Shaping a minibinder against a DUF2855 family protein

A phenylalanine on a target loop stands out at this site, with several of the starting binder's nonpolar side chains gathered around its ring. The target is a DUF2855 family protein from Alteromonadaceae, and the binder is a 69-residue minibinder. Binding has not been measured here; every structure and outcome is a computed prediction.

Target sequence: MQKNNNLDNHTAFSIHTKKSNIAQQTLVPLPQQSLVKGEVRVRIERFGFSSNNVTYAVTGDTFGYWGFFPAWTPLGTVDENSGIVPVWGFAVVTDSEHPEVSVGQRLFGYLPMASHWIMSPQNVSAIGFSDNHVTRVANSPVYNQYMWCANDAMYDASREAWQANFRPLFLTSFVLKEHIAAQTVGLPTTILLTSASSKTAYGCAFLLKQLAHCEVVGLTSARSVDFVTDLACYDEVIEYSEVSNMRFTNPVWILDFAGNKALLQQLQEILDAKHRQTSFIGITDLQSQSNKPEGKIKGSVFFAPDHVKVLNKTWGKPNFNQKYAESWTFVAQRLAGHLMVEEHKGVANVLATYQSFLKGKVDTSQIVLCQW

Starting binder: MEELKKLIYEMYSKKRAKVLIELAEKISEEEQEEIYEILIPHIDDDEEEKAILFDFIKQIIYQKILQNN

Predicted complex (target, then binder):
């Protein structure tokens, strides 16, 4: 299957996923609509695809992911039984009725699995805009933000695949590393990351390796140990089944990406006097468990917005943006050395990609870039 | 809940505030107080910082809802 086998060359479409059976996807023509004042049309050109996108479908109702991109019928109504899976990717403006947006501009952001989409840019600037279409006004604001590629210090045309798959997750990795750096000045420390194969964990690990006073240790499953080792961002990689044999010279700071209470209790017991602290990354279920832990898991939540605020105050926003872009470039270059890009071109191949991830495809050593 | 509602409406647009409040009504009073305490230090955040915060707060509340069900 080569290209566009289900469409006329001029027909715009979206991919509808049946909410009651997310294995069922259908190519549906988009309604033919003239733009009204303030609207633009974009052509969606390339996007990342991973298990995260299947998660958007699985939790589409419970976490609200179906609310970003309504499943428009050819008649301009919404099929309430269907949703459109969101992706992170690149589009180009093909039509504009907005006085500040030019045809031909390339952008990055949160997009539907569709060939084209209509947006209503607001707060247009040199760096981007916010989509304020009536269907978007209640959405989380960060998903409404679109960045012009030409003016984005973090953009590199040769690394779009890595940007689409990793950049949306990078803020937490960055501010976490900066927090650890500030708290360990002059104090040799072992940083122990659970779920070491997760993108946030190894994004942080690449940055932590820059700190000469930190030893960076990853915990992972047997199935992931080869992948995690090959990333070369950890000084040591330990399987969960082997944690009882761990021995460290320095105090240990646990970064918990797993949210596994039993594991954390085990680690704290093994480390004993060497346990310095535990940070729960994101909001883990440990704080809200209905039955209180009898072993009392010591630690505190790492809440990224607190640290963004601290760094903005300490560095100022221009310096924050510069350091963030530099750190992204550093990590993206290293990911390019360790991950292979798998390009899936054409509607049939893109639909097959969704099916493979739905069936449990694991692509820890490869990242997927889709194109219609 | 009244203090939490007031805070959320001060920080976000009416439509976004309503989303967070409807989600917060699905968690316990103790958990609502936790959300309030998380938000208080951010009342003077600028628009970019509040946009980031919105996403994280929404995820926290969703996680608490799932843990309680």

Each step changes the binder and is compared with the running best, initially the starting design.

The binder's Pro41, in a loop, grazes target Lys309, while its Tyr62, in helix 4, rests against target Thr62 and Phe63 and hydrogen-bonds to the latter's backbone. Is Pro41Asp with Tyr62Met beneficial, detrimental or neutral? Strongly detrimental, the prediction says, so the starting design stays. Asp41 makes a backbone hydrogen bond to Lys309, but Met62 keeps only the packing against Phe63. Losing the ring and its hydrogen bond may be costly, though neither change is tested alone.

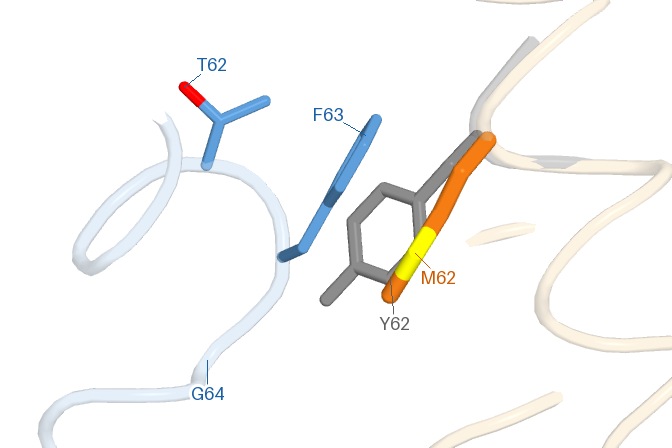
Tyr62Met, with the old side chain in gray, the new one in orange, and target Thr62, Phe63 and Gly64 in blue. Only one of the repeated predictions is pictured each time, with dashes for its possible hydrogen bonds; the discussion ignores those that don't recur across predictions.

Binder Arg16, in helix 2, lies against target Ala138 and Pro141 and hydrogen-bonds to the backbone of target Asn139. Does Arg16Leu impair binding? No, predicted binding improves, and this becomes the running best. Leucine gives up the hydrogen bond but keeps both packing partners, and binder Asp55 gains a hydrogen bond to target Tyr143. An alanine and a proline probably suit a nonpolar neighbor better than a flexible, charged one.

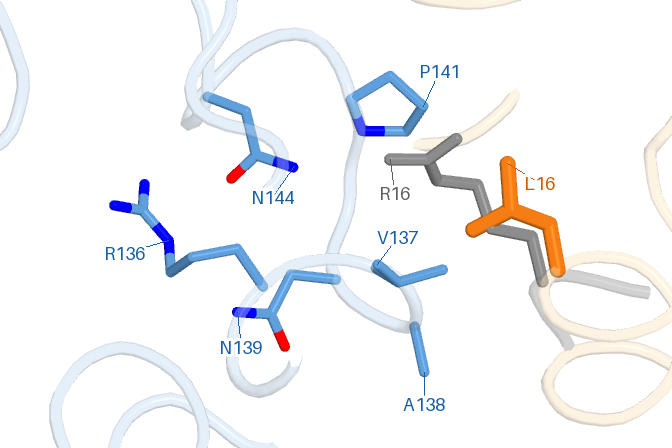
Arg16Leu beside target Ala138, Asn139 and Pro141.

Binder Leu16 now spans target Ala138 and Pro141. What does Leu16Val mean for binding? Modelled binding is reduced, so leucine stays. Valine touches only Pro141, and binder Ala51 and Asp55 lose their packing against target Pro141 and Val142, respectively. Nonpolar character seems insufficient without the length to cover this patch.

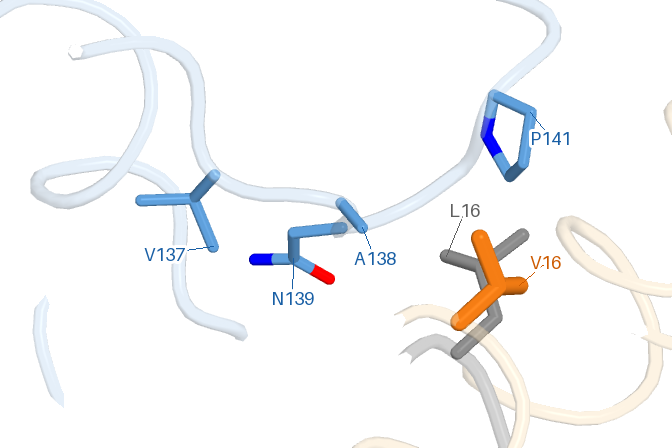
Leu16Val with target Val137, Ala138, Asn139 and Pro141.

Near the end of helix 4, binder Leu66 leans on target Thr62. Is Leu66Met helpful, harmful or neutral? About neutral in the prediction, and it is not carried forward. Methionine finds no lasting partner, and binder Gln63 loses touch with target Ile283, suggesting that these contacts contribute little.

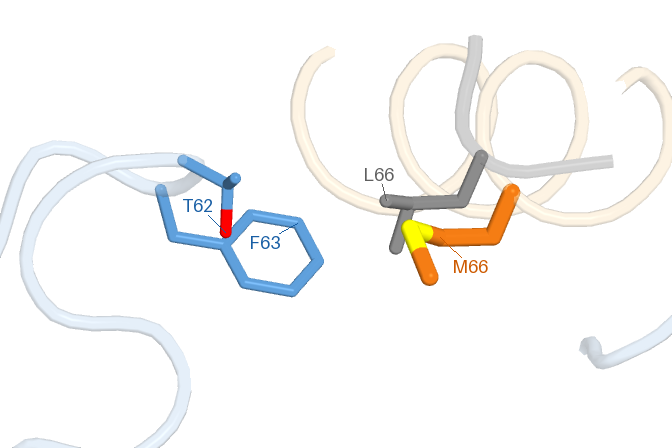
Leu66Met near target Thr62 and Phe63.

Binder Leu16 covers target Ala138 and Pro141, while the binder's loop residue His42 sits against target Pro305 and Lys309 and hydrogen-bonds to Asp306. Does Leu16Tyr with His42Asn weaken binding? Yes, computed binding is much weaker, and both are dropped. Tyr16 keeps leucine's partners, adds target Asn139 and hydrogen-bonds to target Asn144, whereas Asn42 holds only Lys309. Binder Asp44 also loses its salt bridge to that lysine. The missing histidine contacts or the bulk of tyrosine could be responsible.

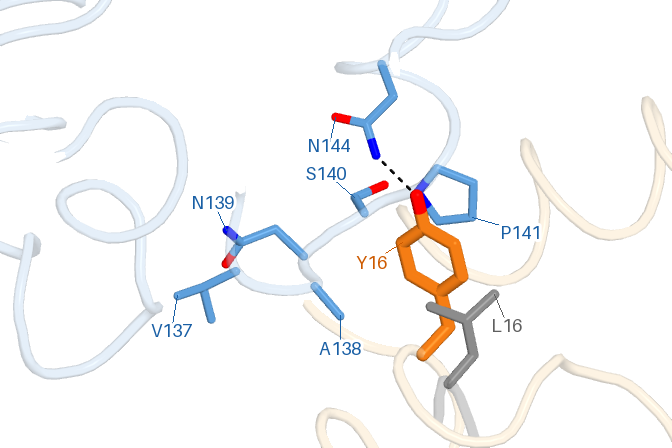
Leu16Tyr among target Ala138, Asn139, Pro141 and Asn144.

In the same binder loop, Asp44 forms a salt bridge with target Lys309. What is the consequence of Asp44Glu? Predicted binding falls, so aspartate remains. Glutamate carries the same charge but makes no stable contact with the target. Its extra methylene may put the carboxylate out of position.

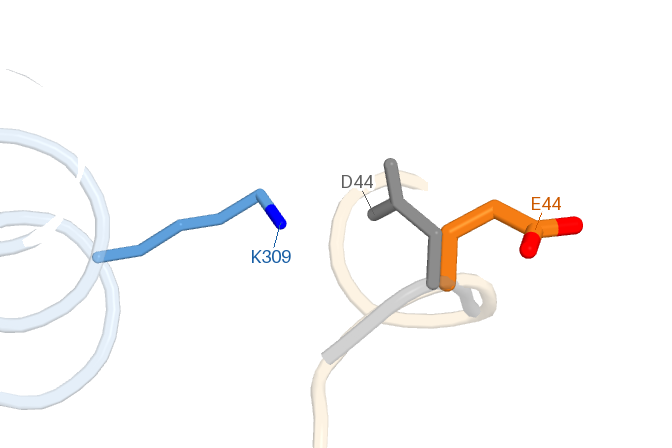
Asp44Glu and target Lys309.

The neighboring binder Asp45 also pairs with target Lys309, while binder Leu16 meets target Ala138 and Pro141. Is Leu16Arg with Asp45Tyr a gain, a loss or neither? A large predicted loss, leaving the running best unchanged. The binder shifts on the target, and its Ile38 leaves target Phe303. Arg16 only brushes target Ala138 and Asn139, while Tyr45 lies against Lys309 and hydrogen-bonds to target Asp306. Giving up both the leucine and a salt bridge plausibly outweighs the new contacts.

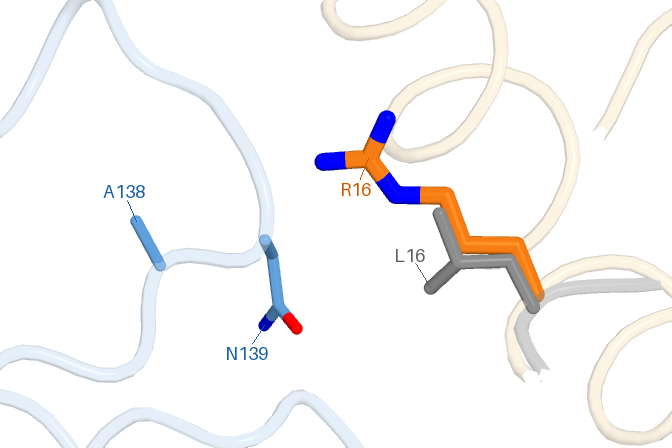
Leu16Arg near target Ala138 and Asn139, with the old binder laid onto the new pose.

Does Asp45Tyr alone, replacing that acidic partner of target Lys309, impair binding? Yes, severely in the model, and it is discarded. The binder can no longer be placed with confidence, so no new contacts can be read. The change is damaging even with Leu16 present, probably because a bulky, neutral ring cannot replace the charge pairing.

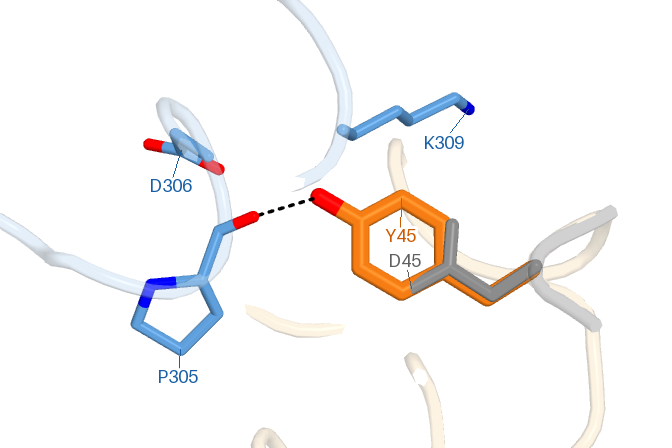
Asp45Tyr with target Pro305, Asp306 and Lys309.

On helix 4, binder Ile52 touches target Leu171, and binder Tyr62 touches target Thr62 and Phe63. How does Ile52Leu with Tyr62Ile affect binding? Predicted binding is enhanced, and both join the running best. Leu52 keeps Leu171 and also reaches target Pro305 and Val308. Ile62 retains both packing partners, and binder Gln59 gains contact with Phe63. Leucine, branching farther from the backbone, may fill its nonpolar niche better, but the credit cannot be divided. An aromatic ring appears dispensable at binder position 62.

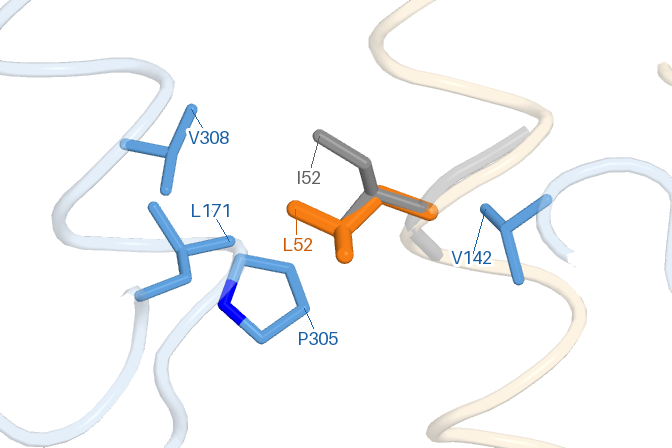
Ile52Leu among target Val142, Leu171, Pro305 and Val308.

Binder Phe54, also in helix 4, lies over target Ser140 and Pro141. Is Phe54Ile beneficial, detrimental or neutral? Highly detrimental to computed binding, so phenylalanine stays. Isoleucine reaches only Pro141, and Ser140 hydrogen-bonds to binder Lys58 in place of binder Asp55. The broad ring probably covers this stretch in a way that a smaller, branched side chain cannot.

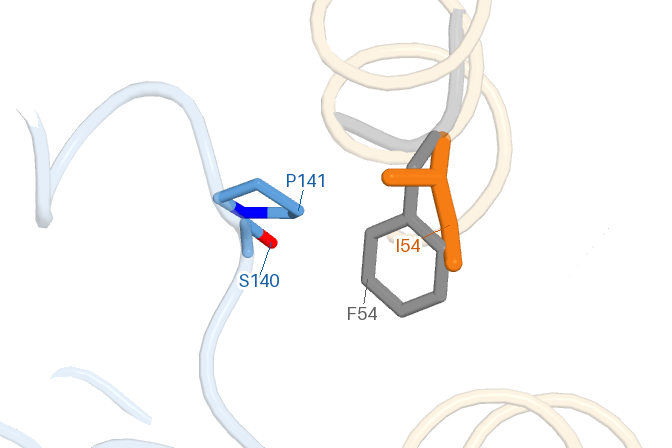
Phe54Ile beside target Ser140 and Pro141.

The binder's loop residue Asp44 pairs with target Lys309, whereas its Gln67, in helix 4, has no regular target partner. Does Asp44Thr with Gln67Met hurt binding? Yes, predicted binding is far poorer, and neither is kept. No reliable arrangement of the complex emerges, so new contacts cannot explain the result. Removing the acid is a reasonable suspect, given the earlier glutamate result, but the methionine may contribute.

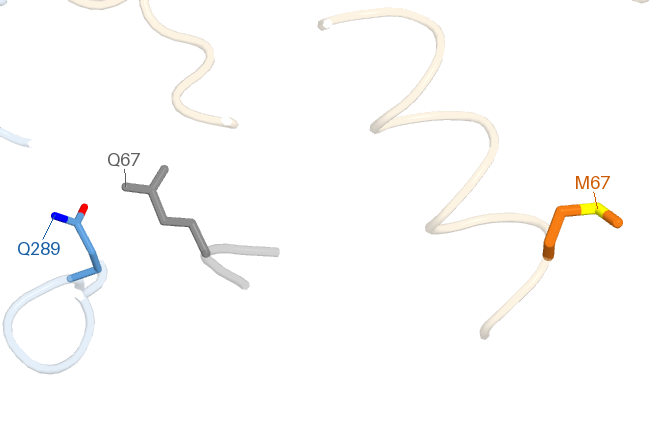
Gln67Met near target Gln289, with the variant laid onto the earlier design's pose.

Binder Ile38, in helix 3, presses against target Phe303, and binder Gln59, in helix 4, against target Phe63 and Ile283. What do Ile38Met and Gln59Lys together do to binding? Modelled binding is stronger, and both are carried forward. Met38 stays on Phe303, while Lys59 keeps Phe63 and trades Ile283 for a hydrogen bond to target Tyr143. That bond, a closer fit by the flexible methionine, or both could account for the gain.

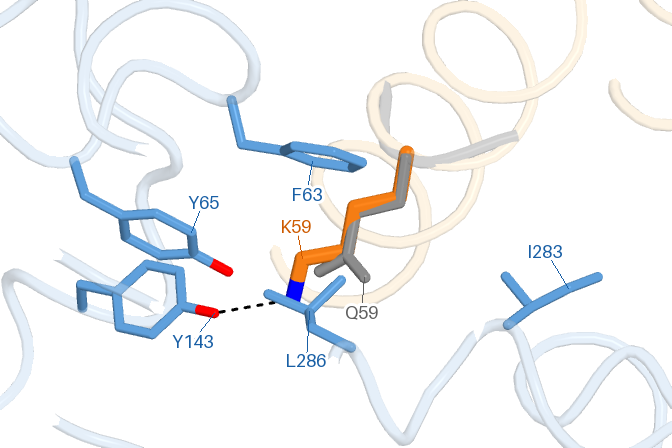
Gln59Lys among target Phe63, Tyr65, Tyr143 and Ile283.

Binder Met38 and Phe56 both touch target Phe303, and Phe56, from helix 4, also covers target Ala304 and Pro305. Is Met38Val with Phe56Ile favorable, unfavorable or neutral? Very unfavorable by prediction, and the running best stands. The binder moves, and neither new side chain keeps a steady hold on the target. Shrinking both likely hollows out the nonpolar cluster, though their separate effects are unknown.

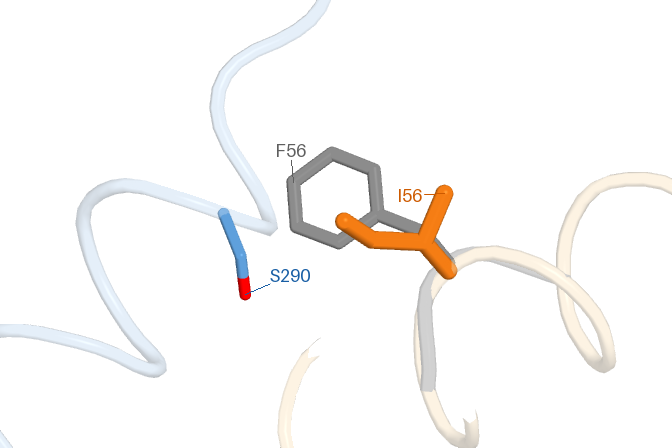
Phe56Ile near target Ser290, with the old binder laid onto the new pose.

The best design overall carries Arg16Leu, Ile38Met, Ile52Leu, Gln59Lys and Tyr62Ile. It is predicted to bind far better than the start, with a confidently modelled interface.

Final binder: MEELKKLIYEMYSKKLAKVLIELAEKISEEEQEEIYEMLIPHIDDDEEEKALLFDFIKKIIIQKILQNN

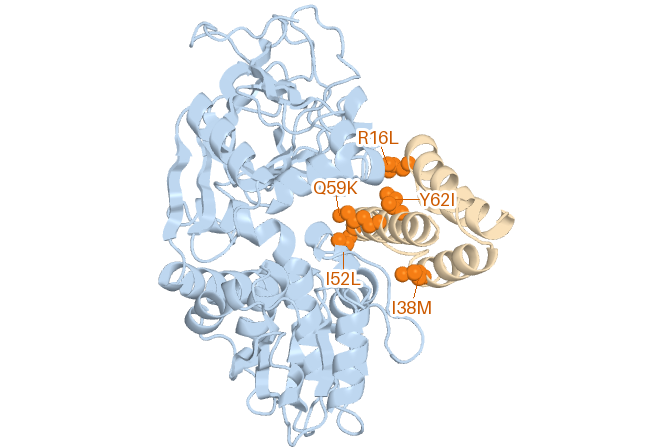
The whole final complex, with the target in pale blue, the binder in pale orange and the side chains that differ from the start as orange spheres.

What does this target want from a binder? The predictions favor substantial nonpolar side chains around target Phe303 and Pro305, supplied by binder Met38, Leu52, Leu53, Phe56, Ile57 and Ile60. Near target Pro141, they favor leucine at binder position 16 and phenylalanine at 54. Binder Asp55 and Lys59 offer hydrogen bonds to target Tyr143, and binder Ile62 covers target Phe63, although the choices at 38, 52, 59 and 62 are supported only in pairs.

Along the charged part of the site, the predictions favor keeping binder Asp44 and Asp45 opposite target Lys309, with binder His42 beside target Asp306. Binder Asp46 and Glu48 pair with target Lys317 but are untested. The changes to avoid are shrinking the side chains that cover target Pro141 and Phe303, lengthening binder Asp44, and trading the acids at target Lys309 for neutral residues.